Mutating an antibody Fv against a Streptomyces carrier domain-containing protein

The starting design is an antibody Fv that sits against helices and adjoining loops of a Streptomyces carrier domain-containing protein, mainly through its VH loops. All structures and binding changes here are computed predictions, not observations.

Starting design: VH: QVQLVQSGAEVKKPGASVKVSCKASGYTSAAQRINWVRQAPGQGLEWMGWIFPVYDKTNYAQKVQGRVTMTADTSTSTAYMDLRSLRSDDTAVYYCARPMPGRSPSSRFAMDVWGQGTTVTVSS VL: DIVMTQTPLSLSVTPGQPASISCKSSQSLVDSNGDTYLYWYLQKPGQPPQLLIYEVSNRFSGVPDRFSGSGSGTDFTLKISRVEAEDVGIYYCMQGLNRLGTFGQGTKVEIK

Target: MNEQESVAREMTAIWCEVLDLGADEMDPDESLFEVGGTSLQAVKLMTRIQEAFGVELELTVVFAEGSVARLTELVEADLLAELDALEPAEVERLLREEAQNG

A model of the two together, with the target as the first chain:
């Protein structure tokens, strides 16, 4: 719960820094395109997202579709994919450990 | 640029524990895994595990399972590796490493930034 | 457990000549998405390892084009087309299938 909020918090900070906004000045649902952002700002967002999360996004996605909410969703889905590739035997082991520890 | 700076060398007796730190400078966040790799004198590299701090998940090599705990303090951008019940064959240089950015889980398993290493010597 | 076997374990190379290192895995390193979890690292004397190649054949940023990786499934090769003095060190292949890492034994490359 708190770690997922941490991704959204960090994405908000990145957005506000790149666009030179206060947190109360941004709408998490408005894309970079909708707020009149530049392609340079899209590149800066892409670079900062890569630095913070290790996730490479396409420039067109960042510019046209990328709001704080959408970028958070995309990044979290991609990061969670790193966890979903566990082998079935390893998943069973982890589930047994969780059941024993409560 | 991001750099990983590790704590200093340690000398320990068998049965003790050691806790090695790895501090990221530059941009970093809880949303990136930190790997730990060790190298015994004259030997090859041995992957020990990773921590994914944002999800509070760890994945350990079977050889060290049960003796290692990896943690992170996101407020200080510092990862820790705690190895318990030390034996003489735990003598090694311990490295932390960060994943390369990428579009896929396979590209992000590559480790592009490495700490300078921490020598841990276990001797009686 | 996936075993990674490198050959040779040691090479002495005349400067300017090619070098070739083999890495074989005990099972396929291809996941269900078709991605191959094979990586190459160089450890120069007295330094931490550095990434050379990721996903079989992709050179990491700043790695010279004299380094190339190839292979598929279980058999992989790192080639250095013209060995230079700065290429001295120990080369490791590594697999990462299921996010569990395993290094090969390493191949020491020296200049004659």
């Amino acid at each position: 719960m708190n770690e997922q909020e941490s991704v959204a918090r960090e994405m908000t900070a990145i957005w506000c820094e790149v666009l030179d906004l206060g947190a109360d000045e941004m709408d998490p649902d408005e894309s970079l395109f909708e707020v009149g952002g530049t392609s340079l700002q899209a590149v800066k967002l892409m670079t900062r997202i890569q630095e913070a999360f290790g996730v490479e996004l396409e420039l067109t996605v960042v510019f046209a579709e990328g709001s704080v909410a959408r970028l958070t969703e995309l990044v979290e889905a991609d990061l969670l994919a790193e966890l979903d590739a566990l082998e079935p035997a390893e998943v069973e082991r982890l589930l047994r450990e969780e059941a024993q520890n409560g | 640029q991001v750099q990983l700076v590790q704590s200093g060398a340690e000398v320990k007796k068998p049965g003790a524990s050691v806790k090695v730190s790895c501090k990221a400078s530059g941009y970093t966040s809880a949303a990136q895994r930190i790997n730990w790799v060790r190298q015994a004198p004259g030997q090859g590299l041995e992957w020990m595990g990773w921590i994914f701090p944002v999800y509070d998940k760890t994945n350990y090599a079977q050889k060290v399972q049960g003796r290692v705990t990896m943690t992170a303090d996101t407020s200080t951008s510092t990862a820790y590796m705690d190895l318990r019940s030390l034996r003489s064959d735990d003598t090694a240089v311990y490295y932390c490493a960060r994943p390369m950015p990428g579009r896929s889980p396979s590209s992000r398993f590559a480790m592009d930034v490495w700490g300078q290493g921490t020598t841990v010597t276990v001797s009686s | 457990d996936i075993v990674m076997t490198q050959t040779p374990l040691s090479l002495s190379v005349t400067p300017g000549q090619p070098a070739s290192i083999s890495c074989k895995s005990s099972q396929s390193l291809v996941d269900s998405n078709g991605d191959t979890y094979l990586y190459w690292y160089l450890q120069k004397p007295g330094q931490p390892p550095q990434l050379l190649i990721y996903e079989v054949s992709n050179r990491f940023s700043g790695v010279p084009d004299r380094f190339s990786g190839s292979g598929s499934g279980t058999d992989f090769t790192l080639k250095i087309s013209r060995v230079e003095a700065e290429d001295v060190g120990i080369y490791y292949c590594m697999q990462g299938l299921n996010r569990l890492g395993t290094f090969g034994q390493g191949t020491k490359v020296e200049i004659k």

Numbering is sequential along each chain. Binder residues are marked VH or VL, and unmarked residues belong to the target.

CDR-H1 lies along Glu51 to Phe53, while VH Phe52 and VH Tyr55 of CDR-H2 cover a hydrophobic patch made of Leu79, Leu80 and Leu83. In CDR-H3, VH Gly102 forms backbone hydrogen bonds with Gly54 and Glu56. Three arginines make salt bridges: VH Arg33 with Glu82, VH Arg103 with Glu58, and VH Arg108 with Asp78 and Glu82. Each step starts from the best design so far, and only improvements are carried forward.

Q: What is the predicted binding consequence of VH Pro101→Met + VL Arg99→Glu?

A: Decline. In CDR-H3, methionine keeps the proline's contacts with Gln50 and Gly54 and adds Glu56. In CDR-L3, glutamate loses the arginine's hydrogen bonds to the Ala81 and Glu82 backbone and rests against Ala85 and Leu86. A more flexible loop or an added negative charge near an acidic surface could be responsible, but this step cannot separate them.

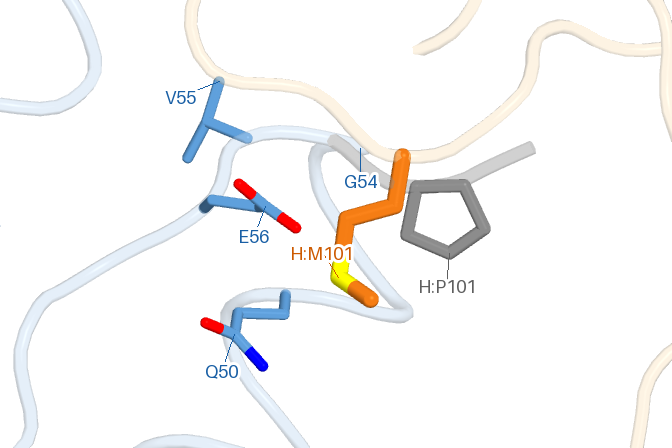
VH Pro101→Met beside Gln50, Gly54, Val55 and Glu56, with the old side chain gray, the new one orange and target residues blue. Dashes in these pictures mark polar contacts in a single prediction; the description keeps to bonds found in a majority of the models.

Q: Is VH Lys57→Thr worth synthesizing if the goal is tighter binding?

A: No, it is predicted to bind worse. The CDR-H2 lysine leans on Leu83, whereas threonine makes no lasting contact and the binder adopts a different pose. Lysine's reach or its positive charge may matter against this acidic target.

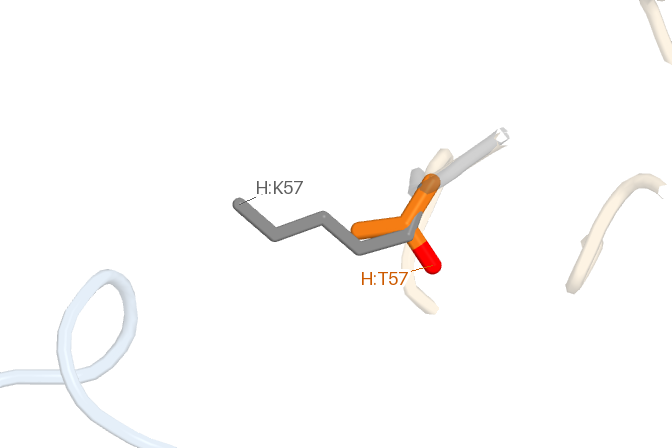
VH Lys57→Thr, with the old binder overlaid on the new pose and no target residue near enough to draw.

Q: Does VL Arg99→Ile make a worse binder than the best design so far?

A: No, modelled binding is about the same. Isoleucine gives up the hydrogen bonds to Ala81 and Glu82 and only grazes Leu86. VH gains contacts with Leu86 and Glu87 but loses others, including the VH Arg108 salt bridge to Asp78. The bonds made by VL Arg99 appear dispensable.

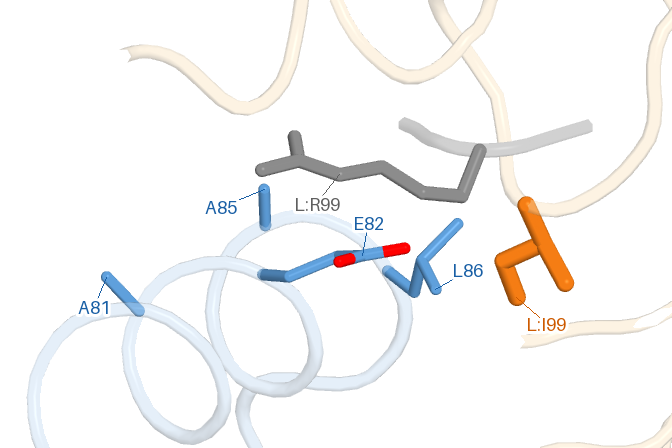
VL Arg99→Ile near Ala81, Glu82, Ala85 and Leu86.

Q: Would VH Ala31→Gly + VH Val54→Leu be a step backward?

A: No, it is a predicted step forward, and both mutations are kept. In CDR-H1, alanine's contact with Phe53 gives way to a glycine that brushes Ala52, Phe53 and Leu79. In CDR-H2, leucine meets Glu5 and Ser6 in place of valine's Glu3. VH Thr74 gains a hydrogen bond to Glu5, though VH Arg108 loses one to the Asp78 backbone. Glycine may let its loop settle better while leucine reaches along the target's first helix, but this step credits neither alone.

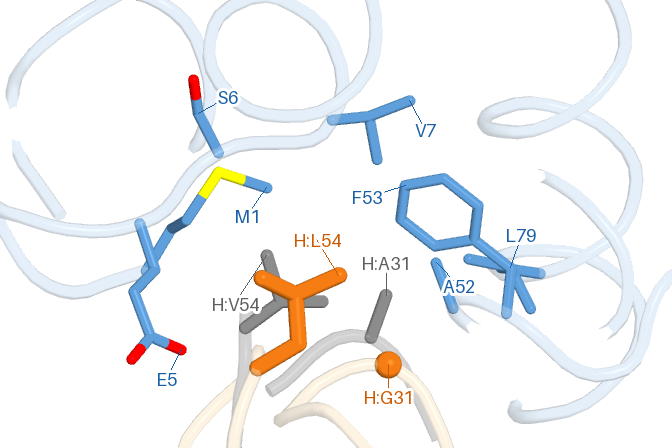
VH Ala31→Gly + VH Val54→Leu with Glu5, Ser6, Ala52, Phe53 and Leu79.

Q: Is it correct to say that VH Gln32→Ile + VH Tyr55→Phe outperforms the best design so far?

A: No, it is predicted to underperform. Isoleucine touches Ala52 and Phe53 but cannot reproduce glutamine's hydrogen bond to the Glu51 backbone. Phenylalanine still covers all three leucines, trading Met1 for Glu3, and the binder's contacts with Glu5 disappear. Each mutation removes a polar group, and either loss might explain the decline.

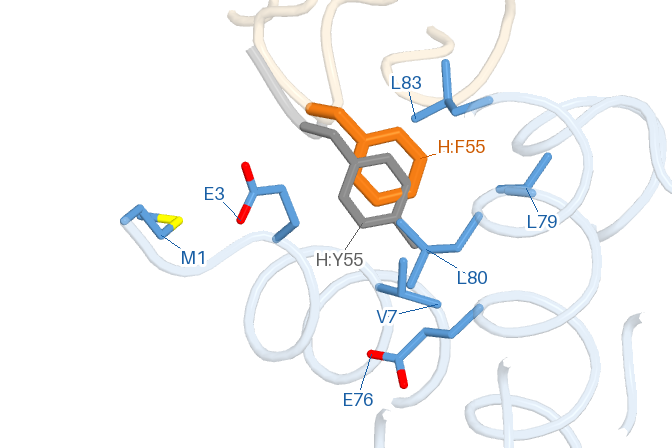
VH Tyr55→Phe among Met1, Glu3, Leu79, Leu80 and Leu83.

Q: Where does VH Arg108→Tyr stand relative to the best design so far?

A: Far behind in predicted binding. This CDR-H3 arginine pairs with both Asp78 and Glu82, which a neutral ring cannot do. The variant has no reliable placement on the target, so blaming the lost salt bridges is an inference.

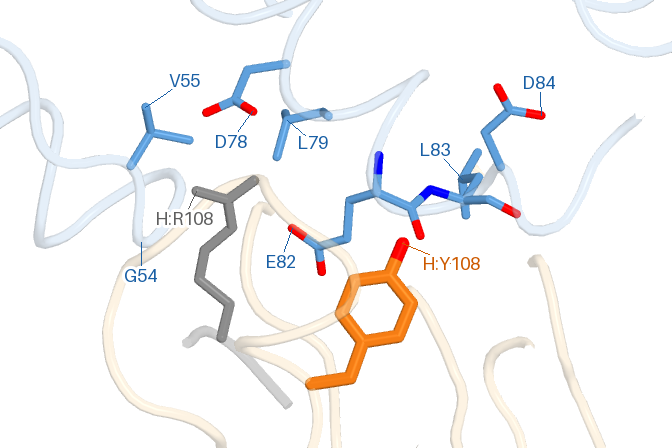
VH Arg108→Tyr overlaid on the earlier design's pose, near Gly54, Asp78 and Glu82.

Q: In brief, what does VH Tyr55→Asn do to predicted binding?

A: It causes a large decline. Tyrosine spreads across Met1, Leu79, Leu80 and Leu83, and with asparagine the arrangement of the complex becomes uncertain. A small polar amide is probably a poor cover for this broad hydrophobic patch.

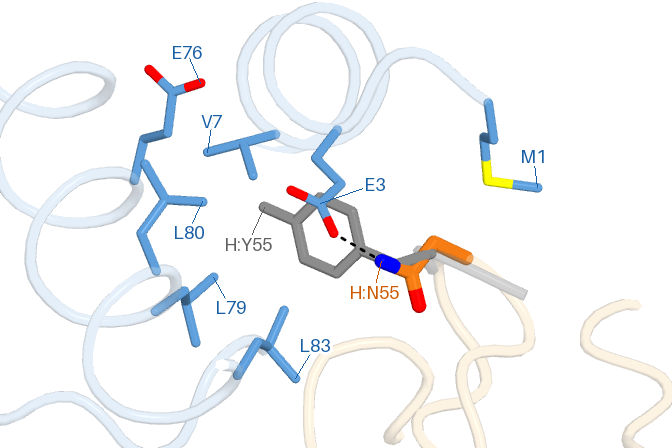
VH Tyr55→Asn with Met1, Leu79, Leu80 and Leu83.

Q: For tighter binding, is VH Trp50→Met + VH Phe52→Asp worth making?

A: No, it is expected to bind far worse. Both CDR-H2 rings press against Leu83, and the phenylalanine also meets Leu79. No dependable pose emerges for the variant. Placing a charge against leucines is plausibly costly, although losing the tryptophan may contribute too.

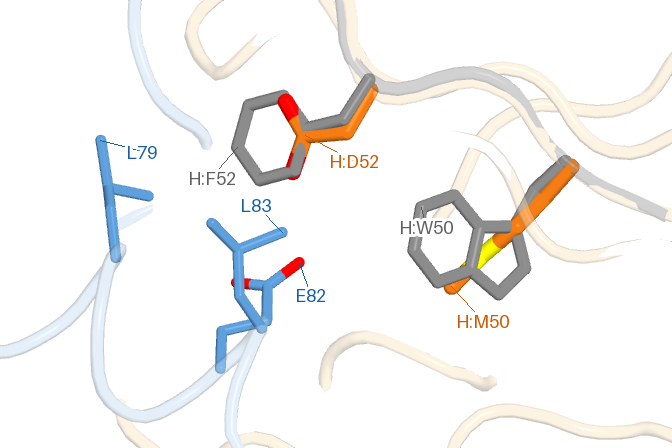
VH Trp50→Met + VH Phe52→Asp overlaid on the earlier design's pose, beside Leu79, Glu82 and Leu83.

Q: Is binding weaker after VL Arg99→Lys than in the best design so far?

A: No, it is predicted to be about the same, so arginine stays. Lysine keeps the charge and lies against Glu82 and Leu83 without the backbone hydrogen bonds. Like isoleucine, it suggests that those bonds add little.

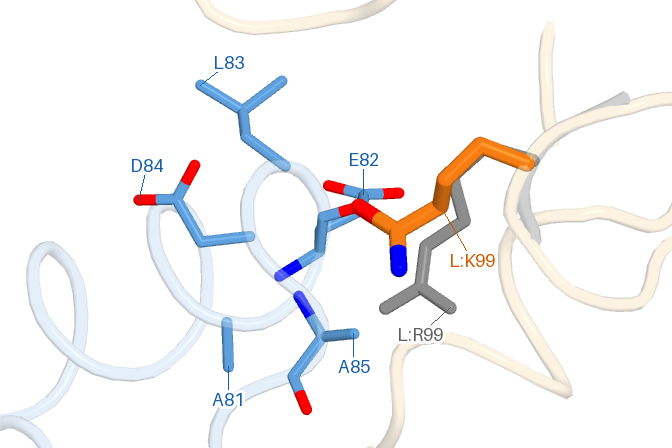
VL Arg99→Lys alongside Ala81 to Ala85.

Q: Would VH Lys57→Leu set this binder back?

A: Yes, computed binding worsens. Leucine keeps the Leu83 contact and adds Leu94, but VH Trp50 loses its hold on Leu83. Threonine and leucine both remove a positive charge, which may matter more here than extra hydrophobic contact, even though the lysine shows no salt bridge.

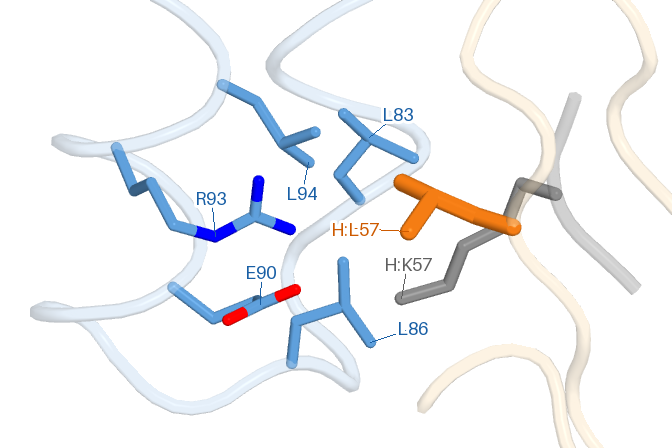
VH Lys57→Leu near Leu83, Leu86, Glu90 and Leu94.

Q: Is it fair to say that VL Gly96→Phe outperforms the best design so far?

A: Yes, it is predicted to bind better and is carried forward. Neither residue at this CDR-L3 position makes lasting contact with the target. The gains appear in CDR-H3, where VH Pro105 meets Ala81 and VH Phe109 meets Glu82. The new ring may act indirectly by supporting that neighbouring loop.

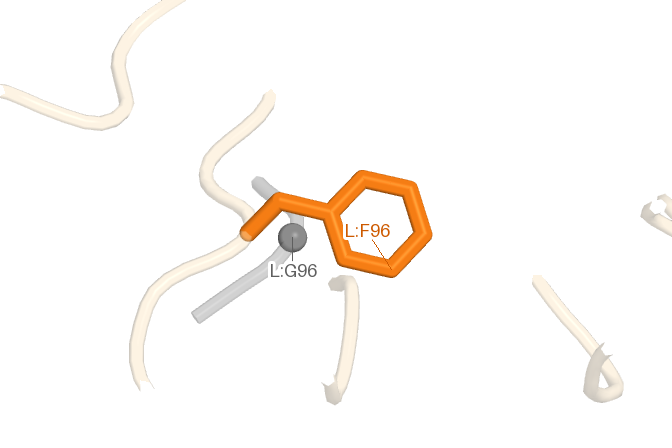
VL Gly96→Phe, with no target residue close enough to show.

Q: How does VH Gly31→Asp place against the best design so far?

A: Far behind, by prediction. Glycine sits lightly against Ala52, Phe53 and Leu79, and the aspartate variant cannot be placed with confidence. A charged side chain probably fits badly in this close, nonpolar spot on an already acidic target.

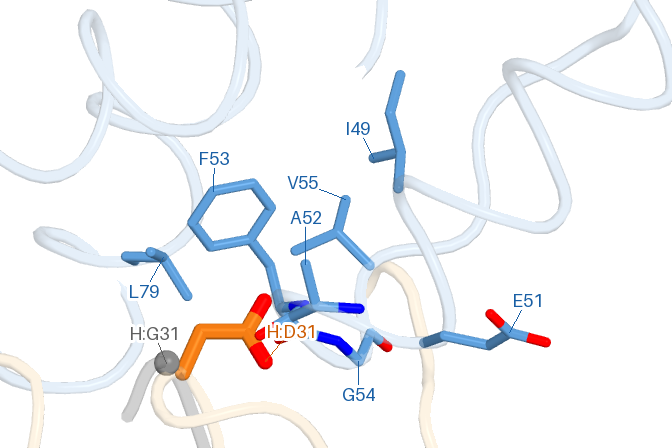
VH Gly31→Asp overlaid on the earlier design's pose, near Ala52, Phe53 and Leu79.

Q: Put briefly, what is the predicted effect of VH Lys57→Trp on binding?

A: A steep decline. In the best design so far, the lysine has no persistent target contact. Tryptophan reaches Leu80 and Leu83, but VH Trp50 and VH Tyr55 both lose Leu83. The bulky ring seems to displace useful neighbours, besides removing the charge as the other replacements do.

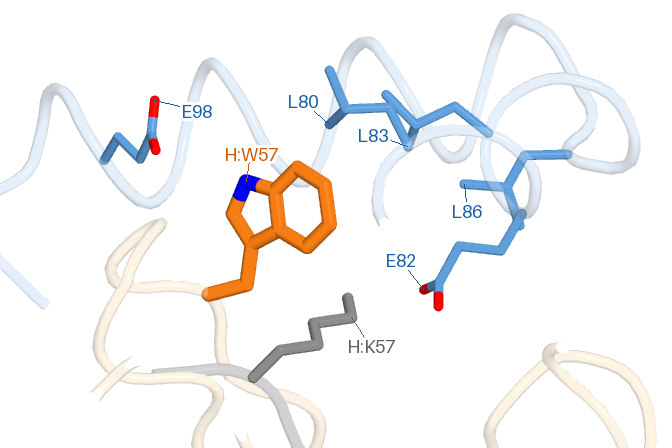
VH Lys57→Trp with Leu80, Glu82, Leu83 and Leu86.

Q: Does VH Gly31→Ala merit synthesis if the aim is tighter binding?

A: No, it is expected to bind worse. The restored alanine skims only Ala52, losing glycine's light contacts with Phe53 and Leu79, and VH Leu54 comes away from Ser6. This reversal isolates one half of the earlier double mutation and shows that glycine helps in the present design. Together with the aspartate result, it suggests there is little room for a side chain.

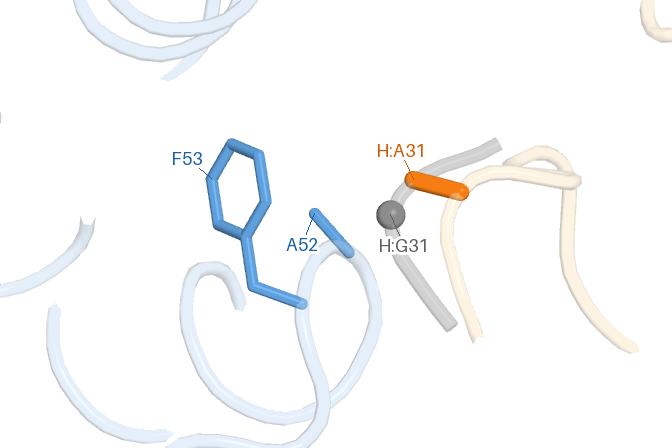
VH Gly31→Ala beside Ala52 and Phe53.

Q: Is the binder worse after VH Tyr27→Arg + VH Arg33→Tyr than the best design so far?

A: Yes, predicted binding is much worse. These CDR-H1 mutations remove the ring that rests on Glu51 and Ala52 and the arginine that pairs with Glu82. Net charge is unchanged, so where the charge sits probably matters. The variant's pose is uncertain, however, and neither mutation can be singled out.

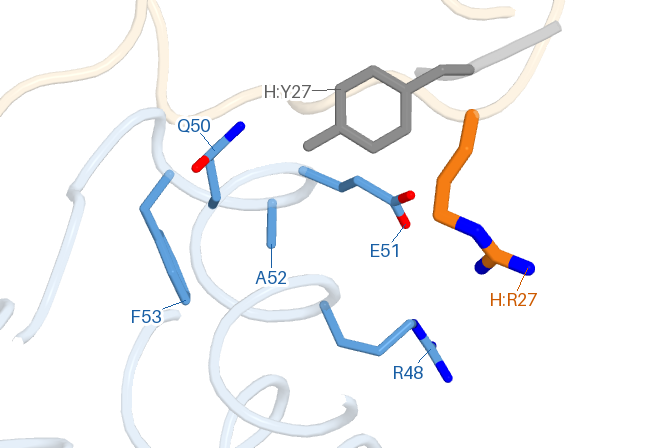
VH Tyr27→Arg overlaid on the earlier design's pose, near Arg48, Glu51 and Ala52.

Q: Would VH Tyr27→Val + VH Arg108→Lys be a move backward?

A: Yes, modelled binding worsens greatly. Valine only grazes Arg48, Glu51 and Ala52, where tyrosine lies against the latter two. Lysine keeps both salt bridges but loses arginine's contact with Gly54. CDR-H2 contacts also shift, with VH Trp50 leaving Leu83 and VH Phe52 leaving Leu79. Keeping the salt bridges is evidently not enough, though either mutation could be at fault.

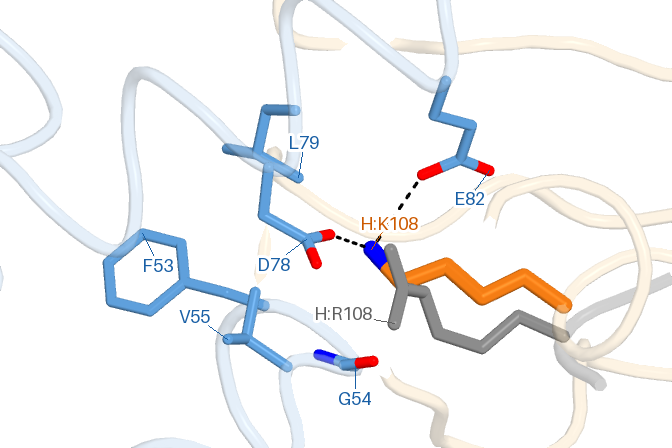
VH Arg108→Lys with Gly54, Asp78, Leu79 and Glu82.

Q: Is it accurate to say that VH Tyr27→His + VH Tyr55→Arg outperforms the best design so far?

A: No, it is predicted to underperform by a wide margin. Histidine offers a smaller ring to Glu51 and Ala52, and arginine puts a charge where tyrosine meets Glu3, Leu79 and Leu83. No trustworthy pose shows the new contacts. The result fits a preference for an aromatic ring over the leucines, but does not isolate it.

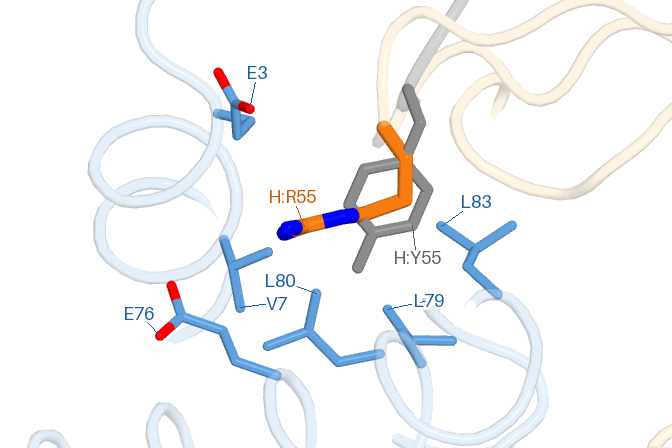
VH Tyr55→Arg among Glu3, Leu79, Leu80 and Leu83.

The best design overall carries VH Ala31→Gly + VH Val54→Leu + VL Gly96→Phe. It is predicted to bind far better than the starting design, and its interface is modelled with confidence.

Final design: VH: QVQLVQSGAEVKKPGASVKVSCKASGYTSAGQRINWVRQAPGQGLEWMGWIFPLYDKTNYAQKVQGRVTMTADTSTSTAYMDLRSLRSDDTAVYYCARPMPGRSPSSRFAMDVWGQGTTVTVSS VL: DIVMTQTPLSLSVTPGQPASISCKSSQSLVDSNGDTYLYWYLQKPGQPPQLLIYEVSNRFSGVPDRFSGSGSGTDFTLKISRVEAEDVGIYYCMQFLNRLGTFGQGTKVEIK

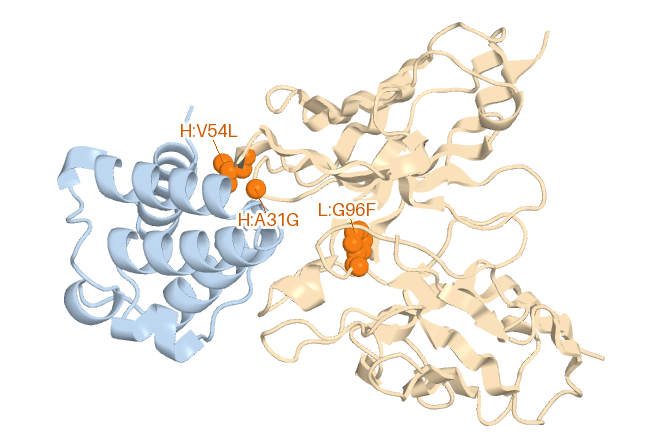
The whole final complex, with the target pale blue, the binder pale orange and the side chains that differ from the start as orange spheres.

Against this target, the predictions favor aromatic cover for the leucines and positive charges for the acids. VH Trp50, VH Phe52 and VH Tyr55 together cover Leu79 and Leu83, while VH Arg33, VH Arg103 and VH Arg108 engage Glu58, Asp78 and Glu82 between them. Along Glu51 to Glu56, VH Tyr27 supplies a ring, and VH Ser29, VH Gln32 and VH Gly102 hydrogen-bond to the target's backbone. Of these, only VH Tyr55 and VH Arg108 are tested by single mutations.

Around that core, the predictions favor glycine at VH 31, lysine at VH 57 and phenylalanine at VL 96. Leucine at VH 54 accompanies a gain without being tested alone, and VL 99 accepts arginine, lysine or isoleucine. They disfavor small polar or charged residues over the leucine patch, a side chain at VH 31, a neutral ring at VH 108, and added bulk that wins new contacts at the expense of the rings already on Leu83.